# Covering the Helix-and-Loop Face of a Barstar-Domain Protein

The surface at stake is one face of a small, compact protein, where a stretch of helix lies beside several loops. It mixes acidic side chains, which favor positively charged partners, with greasy and aromatic ones, which favor snug, water-excluding neighbors. Several glycines leave parts of the loops almost bare. The target is a barstar (barnase inhibitor) domain-containing protein from Pseudomonadota; barstar is best known as the inhibitor that holds the ribonuclease barnase in check.

Target sequence: MREFIIDCSEFNDEADFWAAYLSTTQPEGAQLFGRNFDALWDALSAGGPGWPGECVLRFVNTDVLRRWQDGNFYRTLQKIALDSRTIAIHMD

The binder is a minibinder of 89 residues, built from helices joined by loops.

Starting binder sequence: SEEEISEEFSRLAELAIRAAERQARAPEPDLKRLYEEMRDGLIEAKAAGGREEQRRAIEELYRRYGNPENPRPREMARQVLETLLEVLS

Predicted complex (target, then binder):
Amino acid sequence: MREFIIDCSEFNDEADFWAAYLSTTQPEGAQLFGRNFDALWDALSAGGPGWPGECVLRFVNTDVLRRWQDGNFYRTLQKIALDSRTIAIHMD
Amino acid sequence: SEEEISEEFSRLAELAIRAAERQARAPEPDLKRLYEEMRDGLIEAKAAGGREEQRRAIEELYRRYGNPENPRPREMARQVLETLLEVLS
């Protein structure tokens, strides 16, 4: 099974996170992907733009994500990782 | 140019049709029906005879499926239809 590793250490903002997700996973329909967690959850739960294929997603050095949205960005990613039933998602 | 807009619309509409087909695999009957209808509407819009006809078709789909008052499972519909409207504008 393919593993995608997304290193968060150099991200300056949320746009960098989504750009790295798309460049790393190269999902079908990336041009139609909303670049937000609602869109990511739709892709993971029902398939569609942003779906990375059968894989493992691993986000590393994720402390930088805690700076965004008063920590809510990190917590939302964490909830998606815990709730995903279609692929395994890890945050290190 | 009109040709560039038509080519871009056709390309993105085909991607949207495939996305709707994937979402129509949902086990929930109401979601399955929604995305089957959206897929069929996108096919009709892609085949429409000009930019204004295509715009009207996508606007109708947006009113029916892209309304933000709907539950989360419709984020794909909203984003896709907004992107298509932007191309046709």

On the target, the helical part of this face includes Q31, L32, D38, A39, W41, D42 and A46. The loops supply E28, G29, G34, N36, G47, G48, P49 and W51. On the binder, the positions examined lie in helix 1, in helix 4 and in the loop just before helix 4.

Every gain, loss or absence of change described here is a computed estimate, as are the structures; nothing has been measured. For the starting design, the model settles on no reliable placement against the target, so its contacts cannot be read. That design is the first reference, and each trial is compared with the reference of the moment.

## Helix 1 and helix 4: positions 11 and 79

Trial 1: What happens when R11, a long, positively charged residue in binder helix 1, becomes the aromatic Y11?

Result: R11Y is predicted to be harmless, with affinity about level with the starting design, which stays the reference. Neither side chain has a dependable set of contacts, so the model offers no structural reason for the tie.

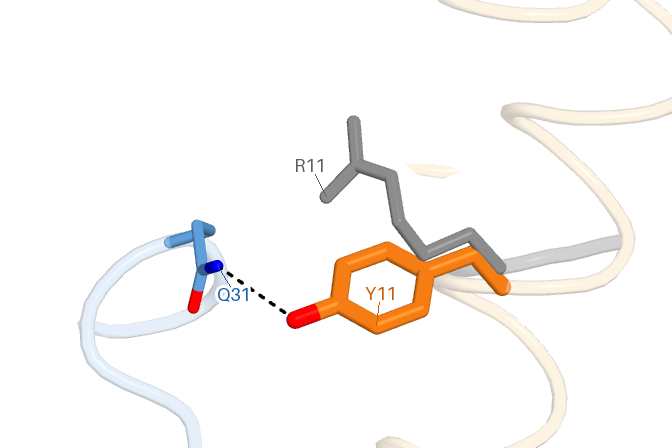
Trial 1, R11Y: the old side chain is gray, the new one orange, and the target's Q31 blue. The close-ups each come from a single predicted structure, whose polar contacts are dashed; the text goes by what most predictions agree on, which may be fewer bonds.

Trial 2: In binder helix 4, can Q79 give up its polar amide for the greasy side chain of leucine, as Q79L?

Result: Predicted affinity falls with Q79L, and the starting design remains the reference. No trustworthy contacts exist before or after the mutation. Losing the amide, which can hydrogen-bond where leucine cannot, may be part of the cost, but that is an inference from chemistry alone.

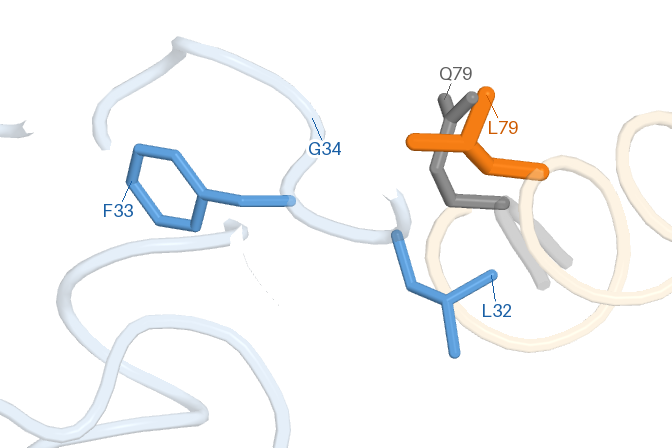
Trial 2, Q79L, drawn with target residues L32, F33 and G34.

Trial 3: Back at position 11, what if the arginine shrinks to a small, uncharged serine, as R11S?

Result: R11S makes no real difference to predicted affinity, and the reference does not change. As with tyrosine, the contacts are unresolved. Two very different replacements are now tolerated here, which suggests that the starting design does not lean heavily on R11.

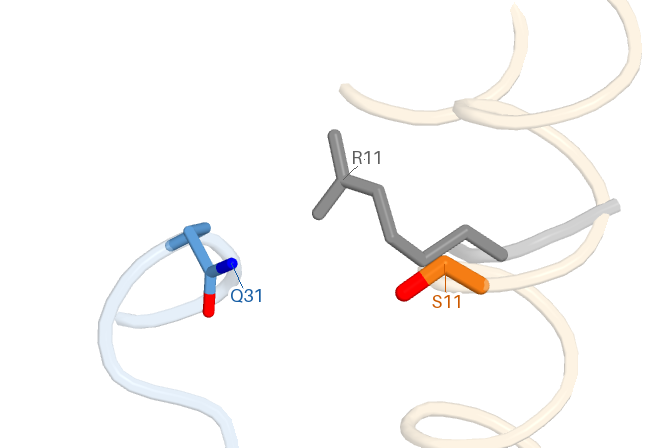
Trial 3, R11S, drawn with target residue Q31.

## The loop before helix 4: position 72

Trial 4: R72 sits in the binder loop that leads into helix 4. Does it matter if its positive charge is exchanged for the branched, greasy side chain of isoleucine, as R72I?

Result: The mutation is predicted to be harmless, and the starting design is still the reference. The model places neither R72 nor I72 reliably against the target, so the contacts cannot say why so large a chemical change has so little effect.

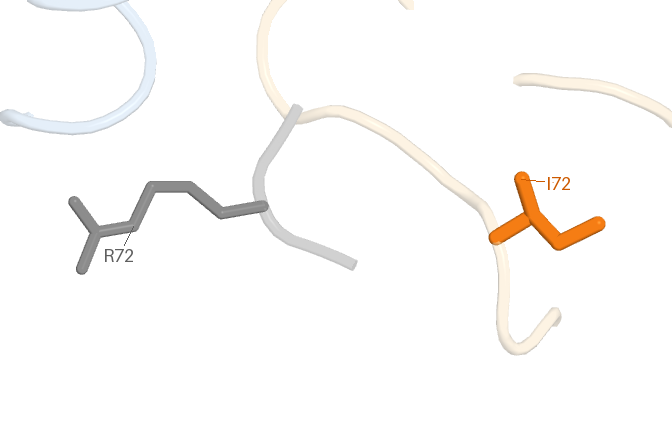
Trial 4, R72I, with the old binder laid onto the new pose; no target residue is close enough to be drawn.

Trial 5: What if position 72 keeps its positive charge but changes its shape, as R72K?

Result: Predicted affinity holds steady with R72K, and the reference is kept. Lysine preserves the charge, so a mild outcome is unsurprising. Isoleucine is tolerated as well, however, so charge retention cannot be the whole explanation, and no readable contact settles the matter.

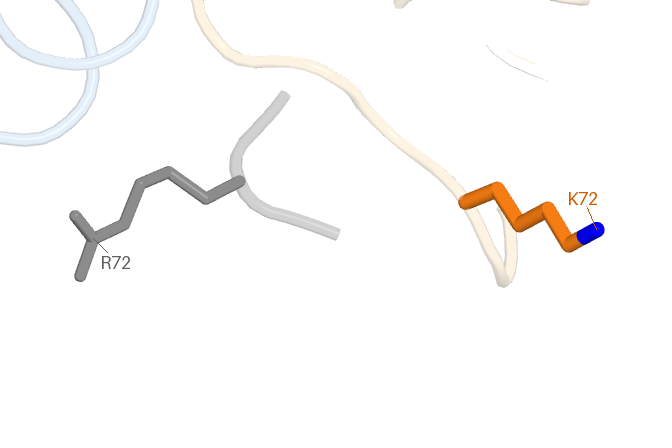
Trial 5, R72K, with the old binder laid onto the new pose; no target residue is close enough to be drawn.

Trial 6: And if the same loop position takes valine, smaller than isoleucine and also uncharged, as R72V?

Result: R72V, too, is predicted to be harmless, leaving the starting design as the reference. Three replacements at position 72 now rank level with arginine. Without a settled pose, this shows only that the starting design is insensitive here, not that the position is unimportant in every binding arrangement.

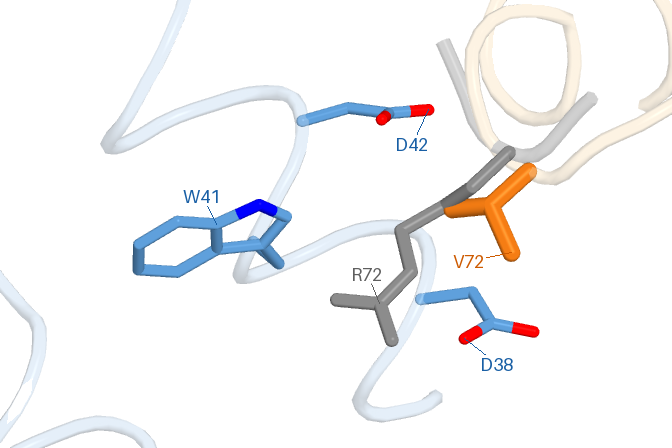
Trial 6, R72V, drawn with target residues D38, W41 and D42.

## Between the two helices: positions 12, 73 and 79

Trial 7: L12 is a greasy residue in binder helix 1. Can it be replaced by a long, charged arginine, as L12R?

Result: L12R is predicted to be harmful, and the reference stays where it is. Contacts are unresolved on both sides of the change. A plausible reason is that position 12 prefers a greasy side chain to a charged one, though the model does not show which neighbors would be involved.

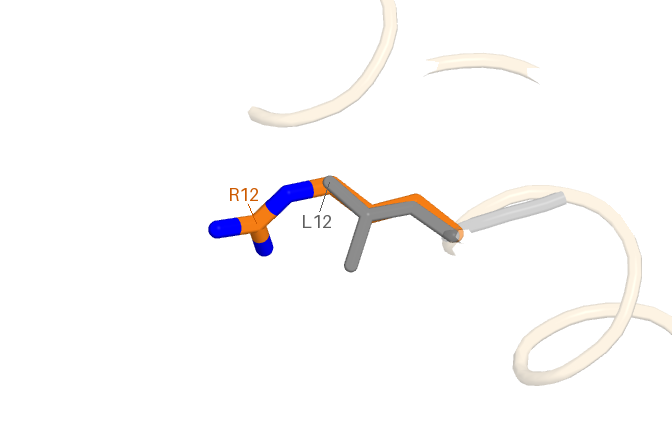
Trial 7, L12R, with the old binder laid onto the new pose; no target residue is close enough to be drawn.

Trial 8: P73 stands at the beginning of binder helix 4. What follows if this rigid proline becomes histidine, as P73H?

Result: Predicted affinity drops, and the starting design continues as the reference. No reliable contact is seen for either residue. Proline is often well suited to the first turn of a helix, so the loss may come from the binder's own fold rather than from the target, but this remains a guess.

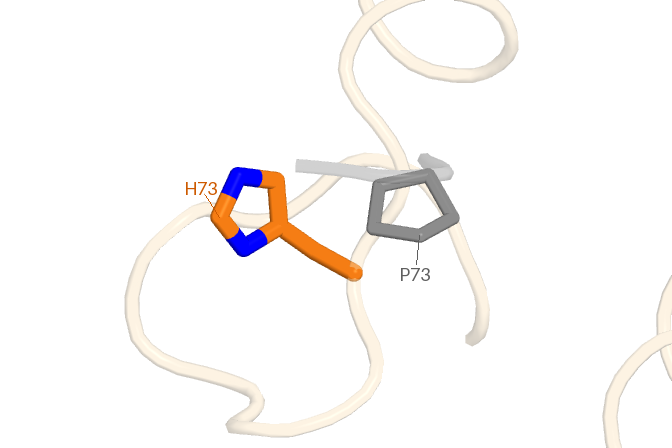
Trial 8, P73H, with the old binder laid onto the new pose; no target residue is close enough to be drawn.

Trial 9: Position 79 returns with a subtler swap. Glutamate is almost the same size as glutamine but negatively charged; does Q79E work?

Result: Q79E is predicted to be harmful, so the reference is unchanged. Leucine and glutamate differ greatly, yet both rank below glutamine. What they share is the loss of the neutral amide, which may be what this position favors. The contacts themselves remain unreadable.

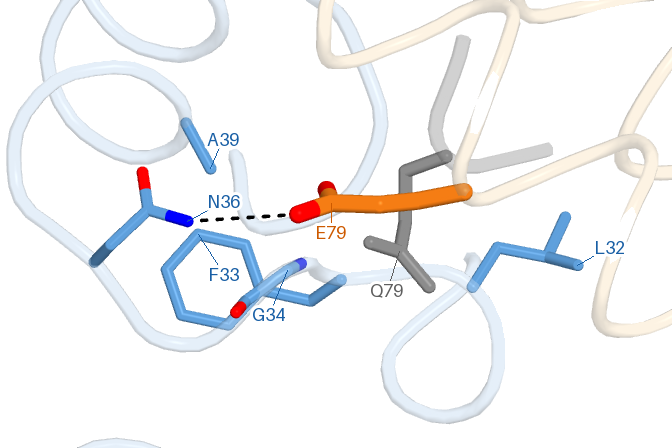
Trial 9, Q79E, drawn with target residues L32, F33, G34, N36 and A39.

## Further along helix 1: positions 15, 22 and 23

Trial 10: Q23 lies near the far end of binder helix 1. Can it take on a negative charge at nearly constant size, as Q23E?

Result: The prediction is a loss of affinity, and the starting design is retained as the reference. There are no dependable contacts to compare. Because the target face carries acidic residues, an added negative charge may be unwelcome through repulsion.

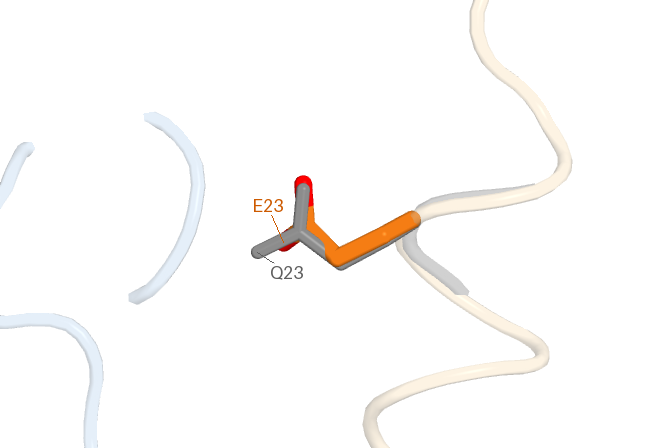
Trial 10, Q23E, with the old binder laid onto the new pose; no target residue is close enough to be drawn.

Trial 11: Next door, R22 is long and positively charged. Is an aromatic tyrosine an acceptable substitute, as R22Y?

Result: R22Y is predicted to be harmless, and the reference is not replaced. Neither residue has a settled position against the target, so the contacts give no explanation. The tie applies to the starting design only.

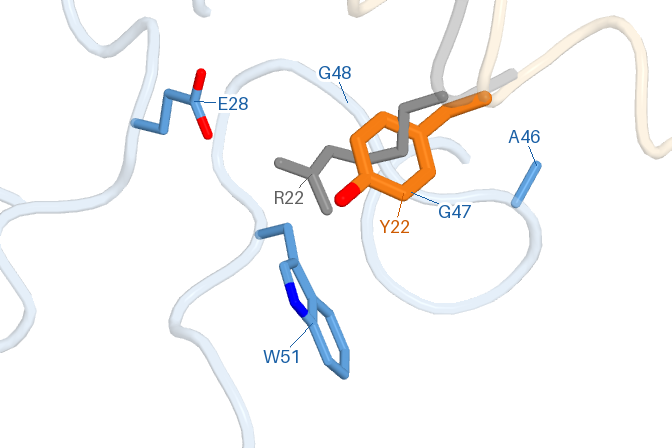
Trial 11, R22Y, drawn with target residues E28, A46, G47, G48 and W51.

Trial 12: L15, in the middle of binder helix 1, is greasy. What does a polar glutamine do in its place, as L15Q?

Result: Predicted affinity rises by a large margin, and the L15Q design becomes the new reference. L15 has no reliable contacts, whereas Q15 rests against the target's G29 in a pose the model now trusts. An uncharged polar side chain may simply suit this exposed loop better than a greasy one.

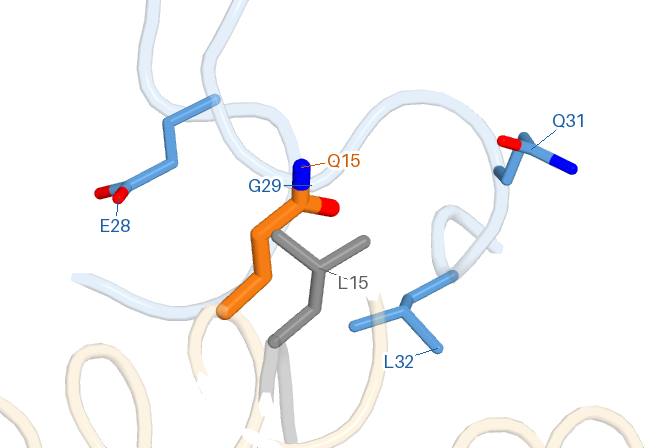
Trial 12, L15Q, drawn with target residues E28, G29, Q31 and L32.

Trial 13: With L15Q in place, how much of the side chain at position 22 is needed? R22A trims it to a single methyl group.

Result: R22A is predicted to be strongly harmful, and the L15Q design stays the reference. There, R22 forms a salt bridge with the target's E28, hydrogen-bonds to the backbone of G47 and rests against that glycine. With A22 the model loses its reliable pose. Alanine is too short and has no charge to replace those contacts, which probably accounts for the loss.

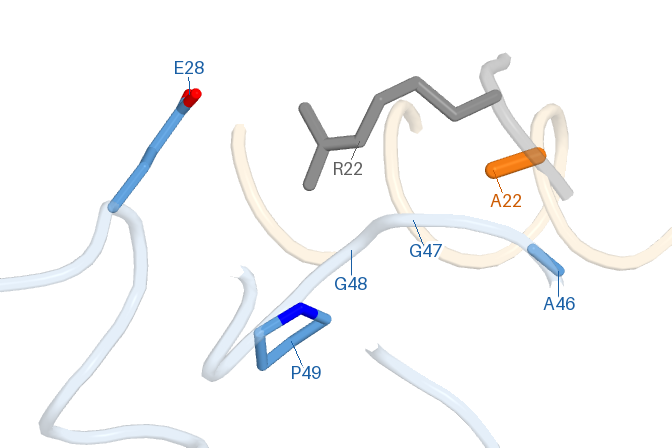
Trial 13, R22A, drawn with target residues E28, A46, G47, G48 and P49.

Trial 14: Position 23 is tested again on the L15Q design, this time with the shorter acid, as Q23D. Is aspartate tolerated?

Result: Predicted affinity falls steeply, and the reference holds. Q23 hydrogen-bonds to the target's D42 and lies against A46 and G48; with D23 no dependable pose remains. Placing a negative charge near the acidic D42 likely causes repulsion, which also fits the poorer ranking of glutamate at this position.

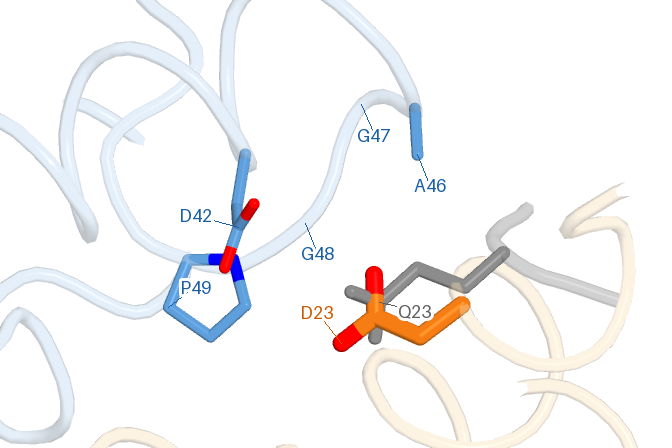
Trial 14, Q23D, drawn with target residues D42, A46, G47, G48 and P49.

## The start of helix 4: positions 75 and 76

Trial 15: E75 is an acidic residue in the first turns of binder helix 4. What if it becomes a small, neutral serine, as E75S?

Result: E75S is predicted to be very helpful, and L15Q/E75S is carried forward as the reference. Neither E75 nor S75 keeps a lasting contact with the target, though elsewhere the binder's R22 gains contact with W51. Removing a negative charge opposite an acidic face may ease repulsion, but the direct contacts do not prove it.

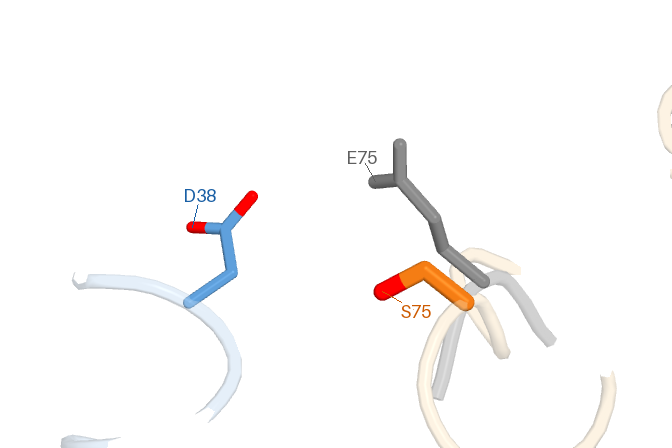
Trial 15, E75S, drawn with target residue D38.

Trial 16: M76 follows in the same helix, long and flexible. Does the shorter, branched valine serve as well, as M76V?

Result: Predicted affinity rises, a plain gain, and L15Q/E75S/M76V is the new reference. Both M76 and V76 lie against the target's D38, A39 and D42. The differences appear elsewhere: the binder's L12 now reaches L32, and its R72 reaches W41. A smaller side chain may let the surfaces sit together more comfortably.

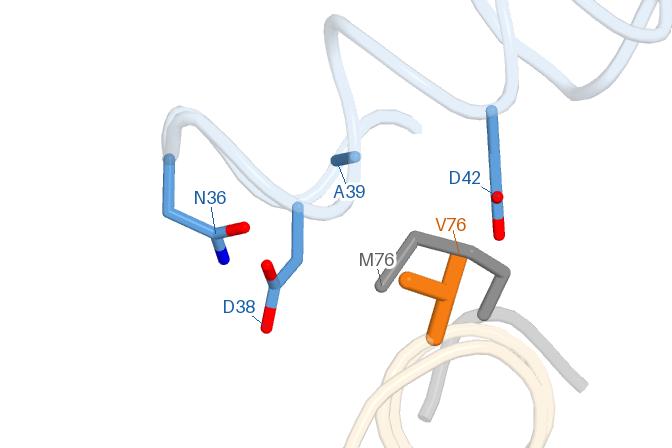
Trial 16, M76V, drawn with target residues N36, D38, A39 and D42.

Trial 17: If valine fits at position 76, what about the largest aromatic side chain, as V76W?

Result: V76W is predicted to be severely harmful, so L15Q/E75S/M76V remains the reference. W76 keeps D42 and picks up P49 but gives up D38 and A39, while the binder's R72 loses its contacts with D38 and W41. Tryptophan is probably too bulky for this spot.

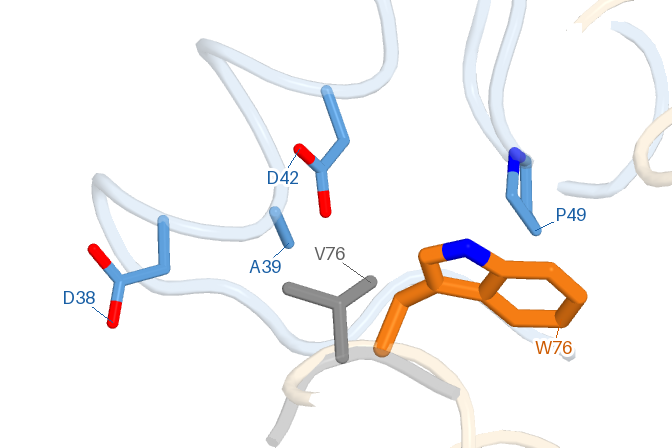
Trial 17, V76W, drawn with target residues D38, A39, D42 and P49.

## The whole interface, and what this target wants

The best design overall is L15Q/E75S/M76V, predicted to bind far better than the starting design.

Final binder sequence: SEEEISEEFSRLAEQAIRAAERQARAPEPDLKRLYEEMRDGLIEAKAAGGREEQRRAIEELYRRYGNPENPRPRSVARQVLETLLEVLS

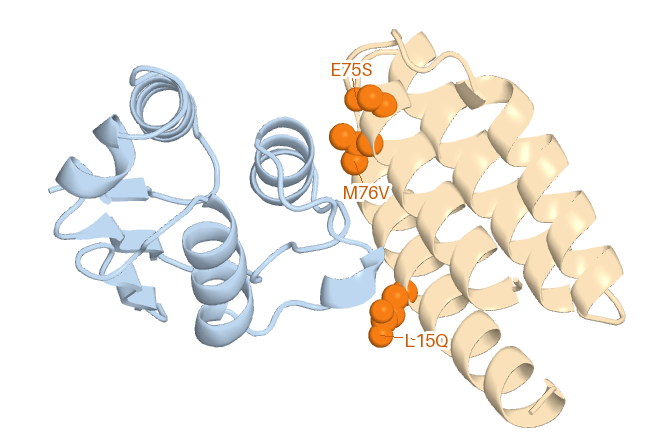
The whole final complex, with the target pale blue, the binder pale orange, and the side chains that differ from the start, at positions 15, 75 and 76, as orange spheres.

The predictions favor positive charge facing the target's acids. In the final model, R18 and R22 form salt bridges with E28, and R72 forms one with D42. The evidence for each differs. Cutting R22 to alanine is very costly, although tyrosine is harmless in the starting design. R18 is never varied. R72 is varied only before a reliable pose exists, so its apparent tolerance may not carry over.

They also favor neutral polar side chains at three positions. Q15 lies against E28 and G29, Q23 against A46 and G48, and Q79 hydrogen-bonds to N36. Acids rank worse at 23 and 79, as does leucine at 79. R11 hydrogen-bonds to Q31, but its replacements are harmless in the starting design, so it looks less essential there.

Around L32, greasy contact comes from L12, V80 and L84, with T83 alongside; only L12 is tested, and arginine there is harmful. Small A19 sits against G48 and P49, also untested. At 76, compact valine is preferred to methionine and strongly preferred to tryptophan.

What the predictions advise against is added negative charge near D42, excess bulk at position 76, and the loss of P73, whose role the contacts leave unexplained. Serine at 75 is favored over glutamate even though it touches nothing lastingly: a residue can matter without being a contact.